The target is the ferredoxin subunit of a bifunctional 3-phenylpropionate/cinnamic acid dioxygenase from Chloroflexota, possibly represented here by a single domain. The binder is a nanobody of 118 residues, numbered sequentially along its chain and not by an antibody scheme. All structures and changes in binding come from computation, and none has been measured.

Target sequence: MYQKIGHLNDFKNNQIVTYFYDDREILTVKIQDEIFAVDNICSHAEEQLCEGAVIENEIECPRHGARFNLKTGEATEGPALLPIDTFNIKMSDNGDILIES

Starting nanobody: QVQLQESGGGLVQAGGSLRLSCAGSGRTLSGFAMAWFRQAPGKEREFVSSIRMSNGRTVYRDSVKGRFTIARDNAANAVYLQMNSLKPEDTAVYYCAAFDGELDFNYWGQGTQVTVSS

This is the structural model for those sequences.
């Protein structure tokens, strides 16, 4: 089941948008025509990833430089060894951003 | 300093179940992210599952979703991995690990062997 959490227009001036869904902070990142959704809380330290930087297909935590692959959630660089959650996202024809529950 | 001791490994038939336990001593585990990793002969150690001890949030490797369940017990200072529908591919040494992101330390157990026969 998919539920609307936002709209493509939310990304007009921002590559990173944070949504709240099911008591989770969801980091969404638009790269070209794809949108990726991961947990906004770094697995290494409980920092918000939305404060970090997107580098290619990875998000870098601002505190300790841990990096995570946005597609898989896997830790790729720095001190983190634990992955973060990912979420299934799709866009509807009218630009709605939908998350799978 | 925390010490981790795994138990519950063994030999099991394919399709069977095992429950691994990881007991912590020296410090409470309530401040850690706890995880299970596994390593098969000739392969690199790989992530299996994790749980944030403070809030119970879990993550699973895709290949074990729906079959394995990680659980915490803060009162017993322990974490568990319930492994159902086991496959020969799940054969590995399973390690418990504790991660303290604030101090950038991690601690590892000695591992427990899981062997799944066909």
């Amino acid at each position: 089941m998919y539920q609307k959490i936002g709209h493509l227009n939310d990304f007009k001036n921002n590559q990173i948008v944070t949504y709240f869904y099911d008591d989770r902070e969801i980091l969404t990142v638009k790269i070209q025509d794809e949108i990726f959704a991961v947990d906004n809380i770094c697995s290494h330290a409980e920092e918000q990833l939305c404060e970090g930087a997107v580098i290619e297909n990875e998000i870098e935590c601002p505190r300790h430089g841990a990096r995570f692959n946005l597609k898989t959630g896997e830790a790729t660089e720095g001190p983190a060894l634990l992955p973060i959650d990912t979420f299934n996202i799709k866009m509807s024809d009218n630009g709605d951003i939908l998350i799978e529950s | 300093q925390v010490q981790l001791q795994e138990s519950g490994g063994g030999l099991v038939q394919a399709g069977g179940s095992l429950r691994l336990s990881c007991a912590g001593s020296g410090r409470t585990l309530s401040g850690f992210a706890m995880a299970w990793f596994r390593q098969a002969p000739g392969k690199e150690r790989e992530f299996v599952s994790s749980i944030r001890m403070s809030n119970g949030r879990t993550v699973y490797r895709d290949s074990v979703k729906g079959r394995f369940t990680i659980a915490r017990d803060n009162a017993a200072n322990a974490v568990y991995l319930q492994m159902n529908s086991l496959k020969p591919e799940d054969t590995a040494v399973y390690y418990c690990a504790a991660f303290d992101g604030e101090l950038d330390f991690n601690y590892w157990g000695q591992g427990t062997q899981v062997t799944v026969s066909s």

The site consists mainly of target loops, notably Ser43 to Glu46 and Leu81 to Asp85, with Arg24 on a strand. At the start, the binder's framework residues Phe37 and Phe47, its CDR2 Ser50 and its CDR3 Phe99 gather around target Leu82. In CDR2, Arg52 forms a salt bridge with target Glu46, and Arg57 lies against target Arg24. In CDR3, Gly101 and Asp104 hydrogen-bond to target His44.

In round 1, the p.Arg52Lys/p.Phe99His/p.Gly101Phe variant is thought to leave the nanobody far better able to bind. Lys52 keeps the salt bridge to target Glu46 but gives up arginine's hydrogen bond to the Ser43 backbone. Position 99 leaves target Leu81 and Leu82 to rest against His44 and hydrogen-bond to its backbone. Phe101 trades glycine's backbone hydrogen bond for packing against target His44 and Glu46. The pose shifts, bringing binder Val59 onto target Asp85, and binder Asn106 and Trp108 onto Leu81. The broader coverage may explain the gain, although no single swap can be credited. All three are carried forward.

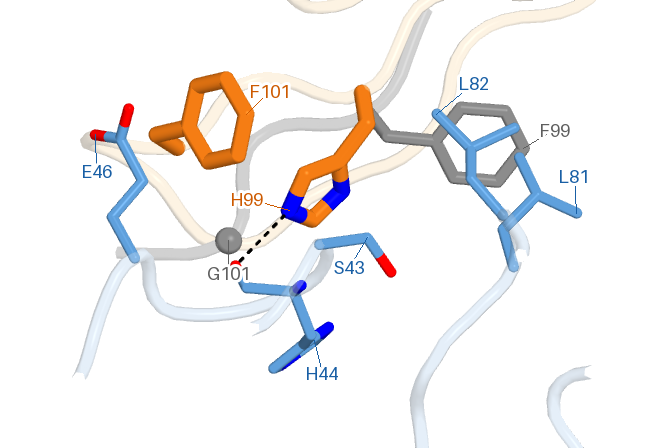
The p.Gly101Phe and p.Phe99His swaps near target His44, Glu46, Leu81 and Leu82, with old side chains gray, new ones orange and target residues blue. These views use one predicted model apiece and draw its polar contacts as dashes; the text counts only contacts that most of the models share.

In round 2, per the model, p.Arg57Trp probably does little to alter affinity. In the best design so far, binder Arg57 in CDR2 hydrogen-bonds to the backbone of target Asp23 and packs against Arg24 despite their like charges. Tryptophan touches both residues, removing the repulsion along with the hydrogen bond, and these effects may cancel. Arg57 stays.

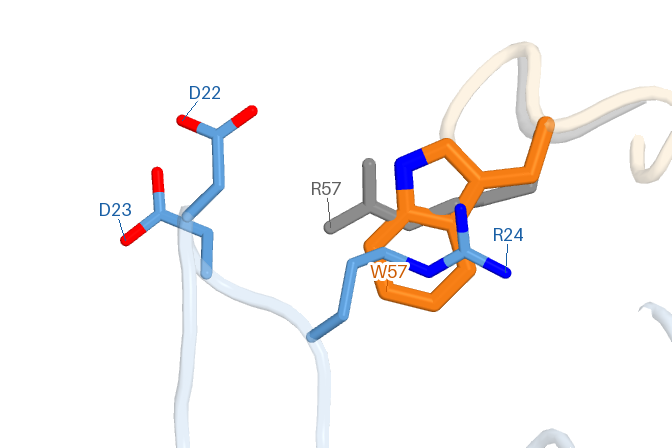
The p.Arg57Trp swap beside target Asp22, Asp23 and Arg24.

In round 3, p.Arg57Lys is expected to lower affinity. Lysine gains a salt bridge with target Asp39, but it loses the hydrogen bond to Asp23 and still holds a positive charge against Arg24. The new ion pair apparently does not cover the loss, and the swap is dropped.

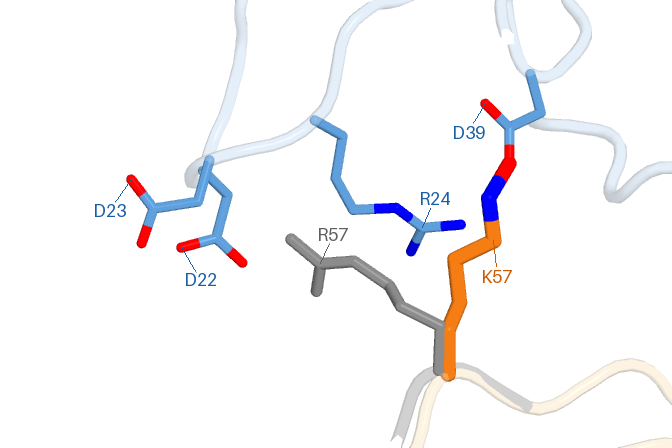
The p.Arg57Lys swap with target Asp23, Arg24 and Asp39.

When p.Ser50Gly/p.Arg57Asn/p.Phe101Val is introduced in round 4, predicted binding is greatly weakened. Each side chain shrinks: Gly50 only grazes target Leu82, Asn57 finds no lasting partner, and Val101 hardly reaches His44. The pose moves, and binder Phe37 loses Leu82, Val59 loses Asp85 and His99 loses its hydrogen bond. New contacts with target Leu82 and Pro83 seem too little to compensate, so the set is discarded.

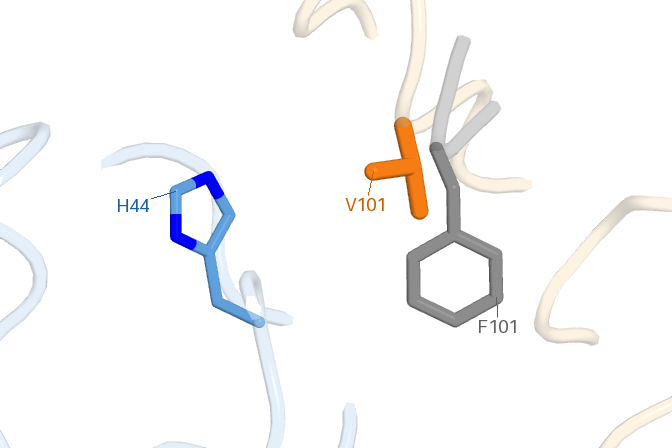
The p.Phe101Val swap near target His44, with the old binder laid onto the new pose.

The p.Ser50Ile/p.Phe101Glu variant of round 5 is thought to be far less able to bind, and is not kept. It cannot be placed reliably on the target, so only the earlier contacts offer clues. Glu101 would put a negative charge where phenylalanine lay against target Glu46, and Ile50 could crowd Leu82. Either might be responsible.

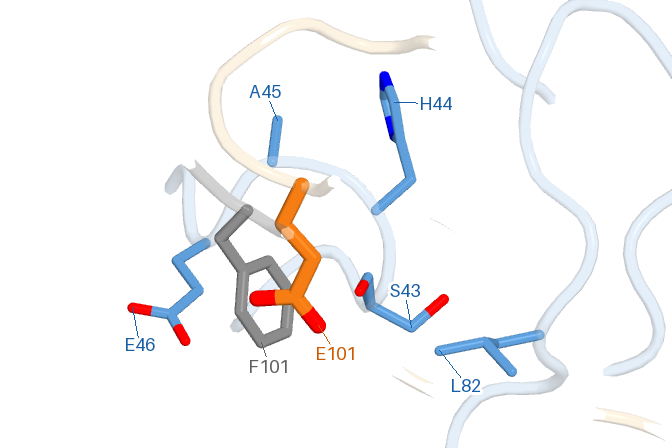
The p.Phe101Glu swap with target Ser43 to Glu46 and Leu82.

For round 6, the model indicates that p.His99Tyr/p.Phe101Pro/p.Asn106Asp probably lowers affinity sharply, with no dependable binding geometry. These CDR3 swaps alter two residues that cover target His44 and one that touches Leu81. Proline restricts the loop backbone, tyrosine needs more room than histidine, and aspartate brings charge next to a leucine. Their effects cannot be separated, and none is retained.

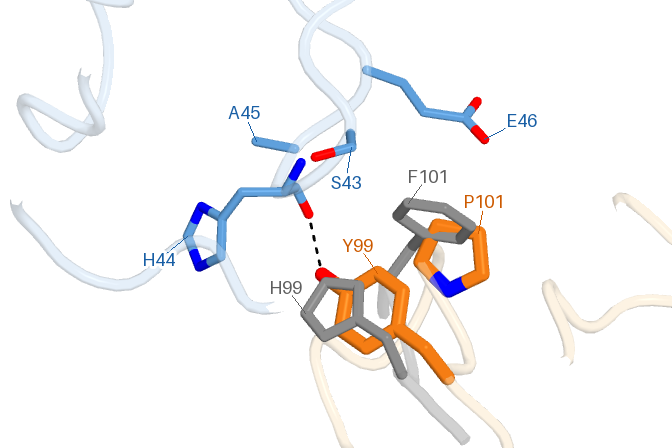
The p.His99Tyr and p.Phe101Pro swaps beside target Ser43 to Glu46.

In round 7, p.Asp104Asn in CDR3 is expected to reduce affinity. Aspartate both packs against target His44 and hydrogen-bonds to it, whereas asparagine keeps the packing and redirects its hydrogen bond to His64. A neutral amide may make a weaker polar partner for these histidines without adding nonpolar surface. Asp104 remains.

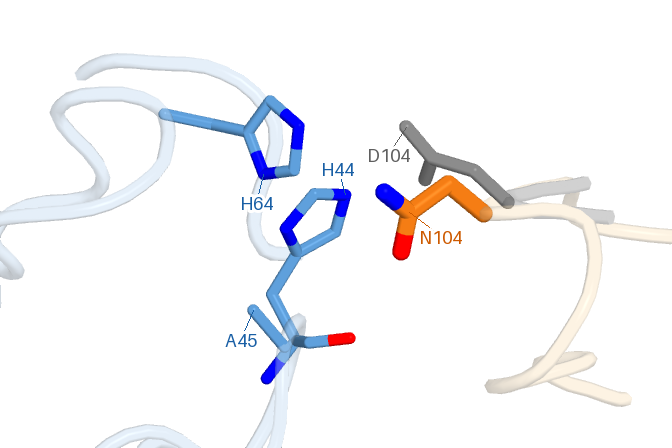
The p.Asp104Asn swap with target His44, Ala45 and His64.

With p.Asn106Leu in round 8, modelled binding is greatly weakened and the pose becomes uncertain. Binder Asn106 rests against target Leu81, which might seem to invite a hydrophobic replacement. The contacts do not explain the loss, though asparagine could help to shape the end of CDR3. The swap is set aside.

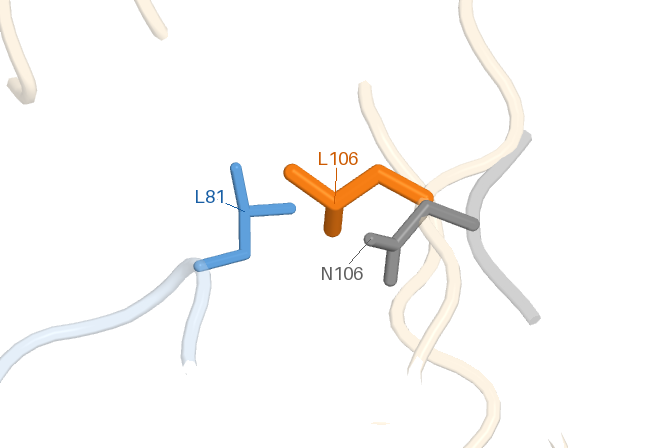
The p.Asn106Leu swap near target Leu81, with the variant laid onto the earlier design's pose.

The p.Asp104Leu variant of round 9 is thought to be better able to bind. Leucine gives up the hydrogen bond to target His44, but still lies against that residue and now reaches Ala45. Nonpolar contact here appears to be worth more than the hydrogen bond, perhaps because burying a carboxylate means stripping away its water. Leu104 joins the best design so far.

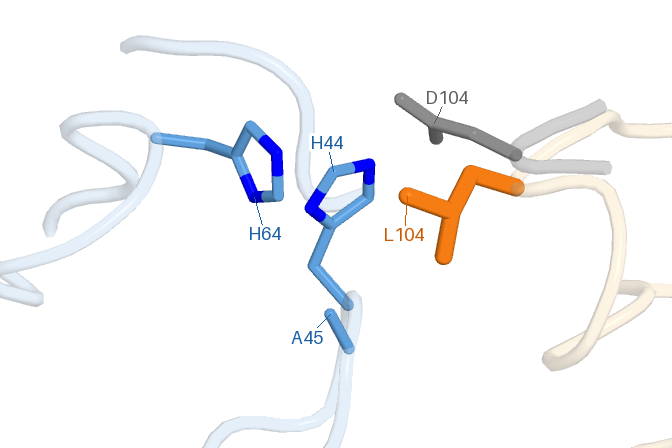
The p.Asp104Leu swap with target His44, Ala45 and His64.

In round 10, according to the model, p.Lys52Leu probably lowers affinity. The salt bridge from CDR2 to target Glu46 disappears, and leucine makes no consistent contact in its place. This suggests that the positive charge is useful, and Lys52 is retained.

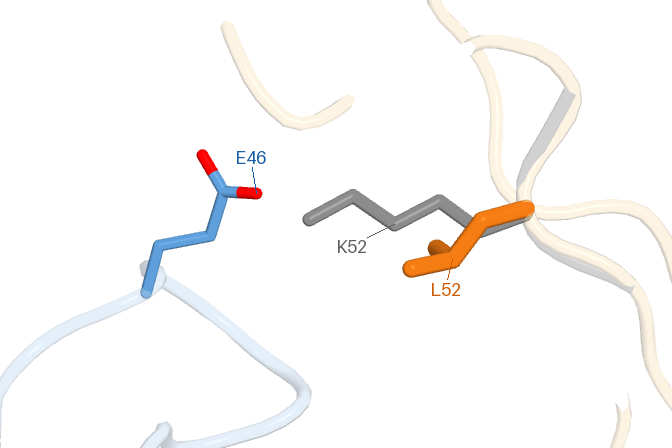
The p.Lys52Leu swap near target Glu46.

In round 11, p.Ala35Gln/p.Ser50Tyr is expected to cut affinity severely, and no credible pose emerges. Binder Ala35 in CDR1 only brushes target Leu82, while Ser50 sits against it. Enlarging both could fill the space that this leucine occupies, although the blame cannot be divided. Both small residues stay.

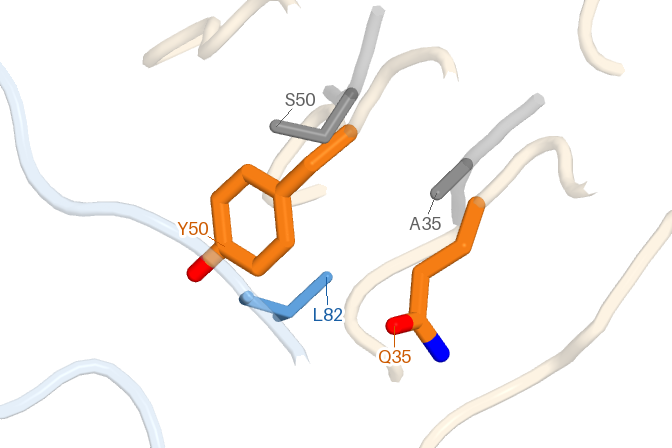
The p.Ser50Tyr and p.Ala35Gln swaps around target Leu82.

When p.Arg57Tyr enters the best design so far in round 12, computed binding is much weaker. Tyrosine abandons target Asp23 and Arg24 to pack against Asp85 and hydrogen-bond to it. Binder Val59 loses its own contact with Asp85, and both Phe37 and Phe47 lose Leu82. Binder Asn106 gains a hydrogen bond to the target Pro79 backbone, but the lost hydrophobic packing probably matters more. The swap is rejected.

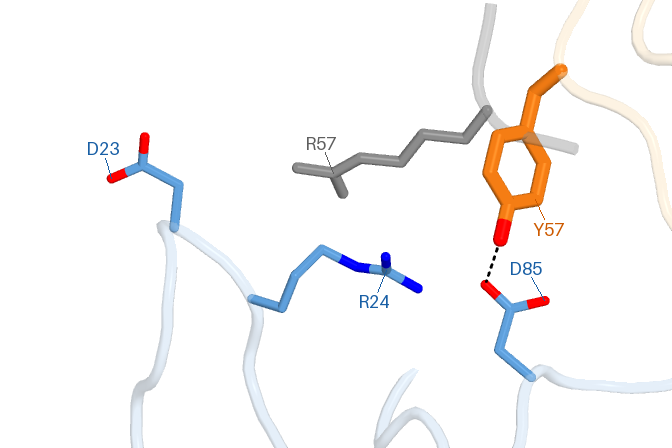
The p.Arg57Tyr swap with target Asp23, Arg24 and Asp85.

The p.Lys52Glu/p.His99Tyr variant of round 13 is thought to be far less able to bind, and its placement is unresolved. Glu52 would turn the attraction to target Glu46 into repulsion, and Tyr99 may not reproduce histidine's fit against target His44. Tyr99 also featured in the large predicted loss of round 6, but it is isolated in neither round. Neither swap is kept.

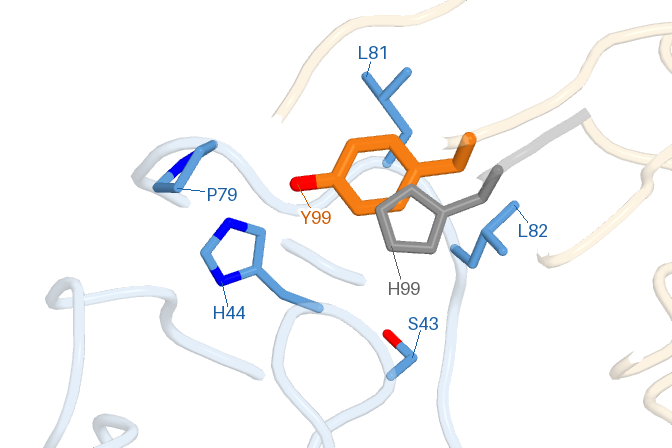
The p.His99Tyr swap among target Ser43, His44, Pro79, Leu81 and Leu82.

In round 14, per the model, p.Lys52Arg/p.Leu104Asp probably reduces affinity. Both swaps restore starting residues. Arg52 preserves the salt bridge with target Glu46, while Asp104 regains its hydrogen bond to His44 and loses Ala45. Round 9 points to position 104 as the likely cause, leaving arginine's effect unclear. Lys52 and Leu104 stay.

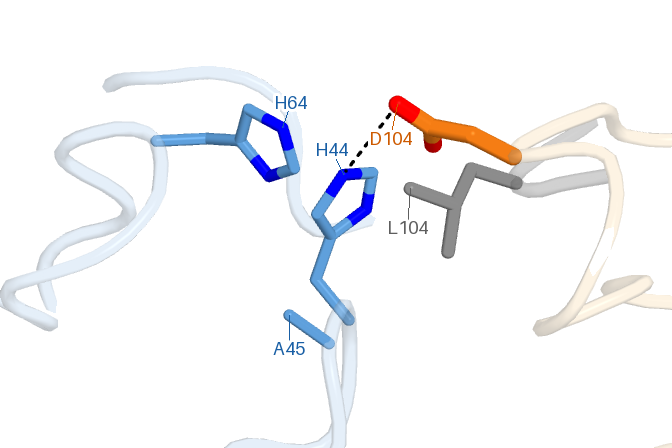
The p.Leu104Asp swap with target His44, Ala45 and His64.

In round 15, p.Ser50Val/p.Arg57Gln/p.Asn106Met is expected to lower affinity. Val50 still meets target Leu82, Gln57 keeps Arg24 but loses the Asp23 hydrogen bond, and Met106 spans Leu81 and Leu82. Binder Val59 and His99 gain contacts with target Pro83 and Leu82, respectively, while Trp108 loses Leu81. These mixed changes give no clear explanation, and the set is not adopted.

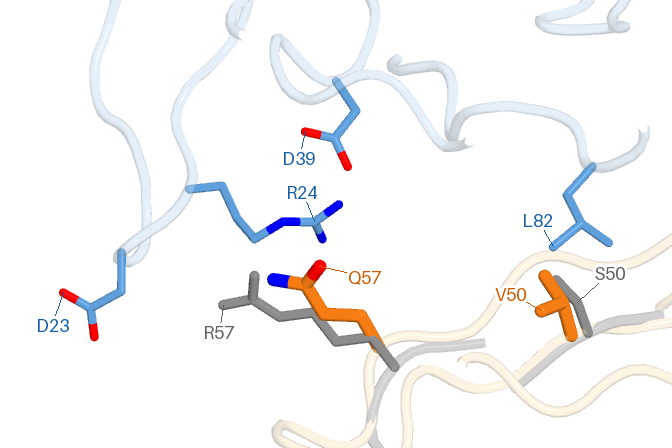
The p.Arg57Gln and p.Ser50Val swaps with target Asp23, Arg24, Asp39 and Leu82.

When p.Arg57Trp/p.Val59Ile is introduced in round 16, predicted binding is improved. Trp57 lies against target Arg24 without the like charge, at the cost of the Asp23 hydrogen bond. Also in CDR2, Ile59 extends valine's contact with target Asp85 to Pro83 and Ile84. Because Trp57 alone was about neutral in an earlier background, isoleucine's added reach is the likelier source of the gain, though the two may cooperate. Both are carried forward.

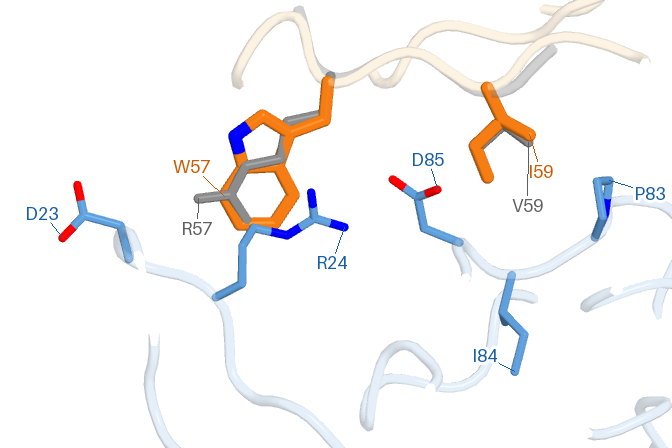
The p.Val59Ile and p.Arg57Trp swaps with target Asp23, Arg24, Pro83, Ile84 and Asp85.

The best design overall is therefore p.Arg52Lys/p.Arg57Trp/p.Val59Ile/p.Phe99His/p.Gly101Phe/p.Asp104Leu. It is predicted to bind far better than the starting nanobody, and its interface is modelled with confidence.

Final sequence: QVQLQESGGGLVQAGGSLRLSCAGSGRTLSGFAMAWFRQAPGKEREFVSSIKMSNGWTIYRDSVKGRFTIARDNAANAVYLQMNSLKPEDTAVYYCAAHDFELLFNYWGQGTQVTVSS

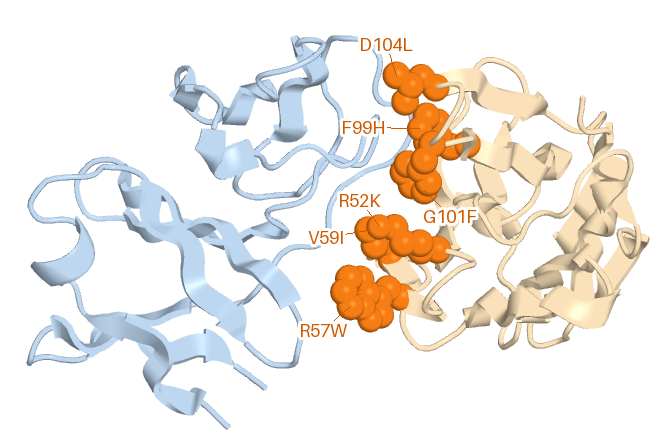
The whole final complex, with the target pale blue, the binder pale orange and side chains that differ from the start shown as orange spheres.

For this target, the predictions favor a binder that covers two loops closely. At target His44 to Glu46, they favor binder His99 for a backbone hydrogen bond, an aromatic Phe101, a nonpolar Leu104 and a positive charge at position 52 to pair with Glu46. At target Leu81 to Asp85, they favor the framework aromatics Phe37, Phe47 and Trp108, together with Asn106 and Ile59, and small residues at 35 and 50 that leave room for Leu82. Against target Arg24, position 57 accepts tryptophan or arginine.

The predictions argue against lysine or tyrosine at 57, loss of the positive charge at 52, aspartate or asparagine at 104, and leucine at 106. Less certainly, since these swaps came only in combination, they disfavor bulk at 35 and 50, tyrosine at 99, and valine, proline or glutamate at 101. A new salt bridge or hydrogen bond does not by itself bring a predicted gain, especially when packing on target Leu82 is lost.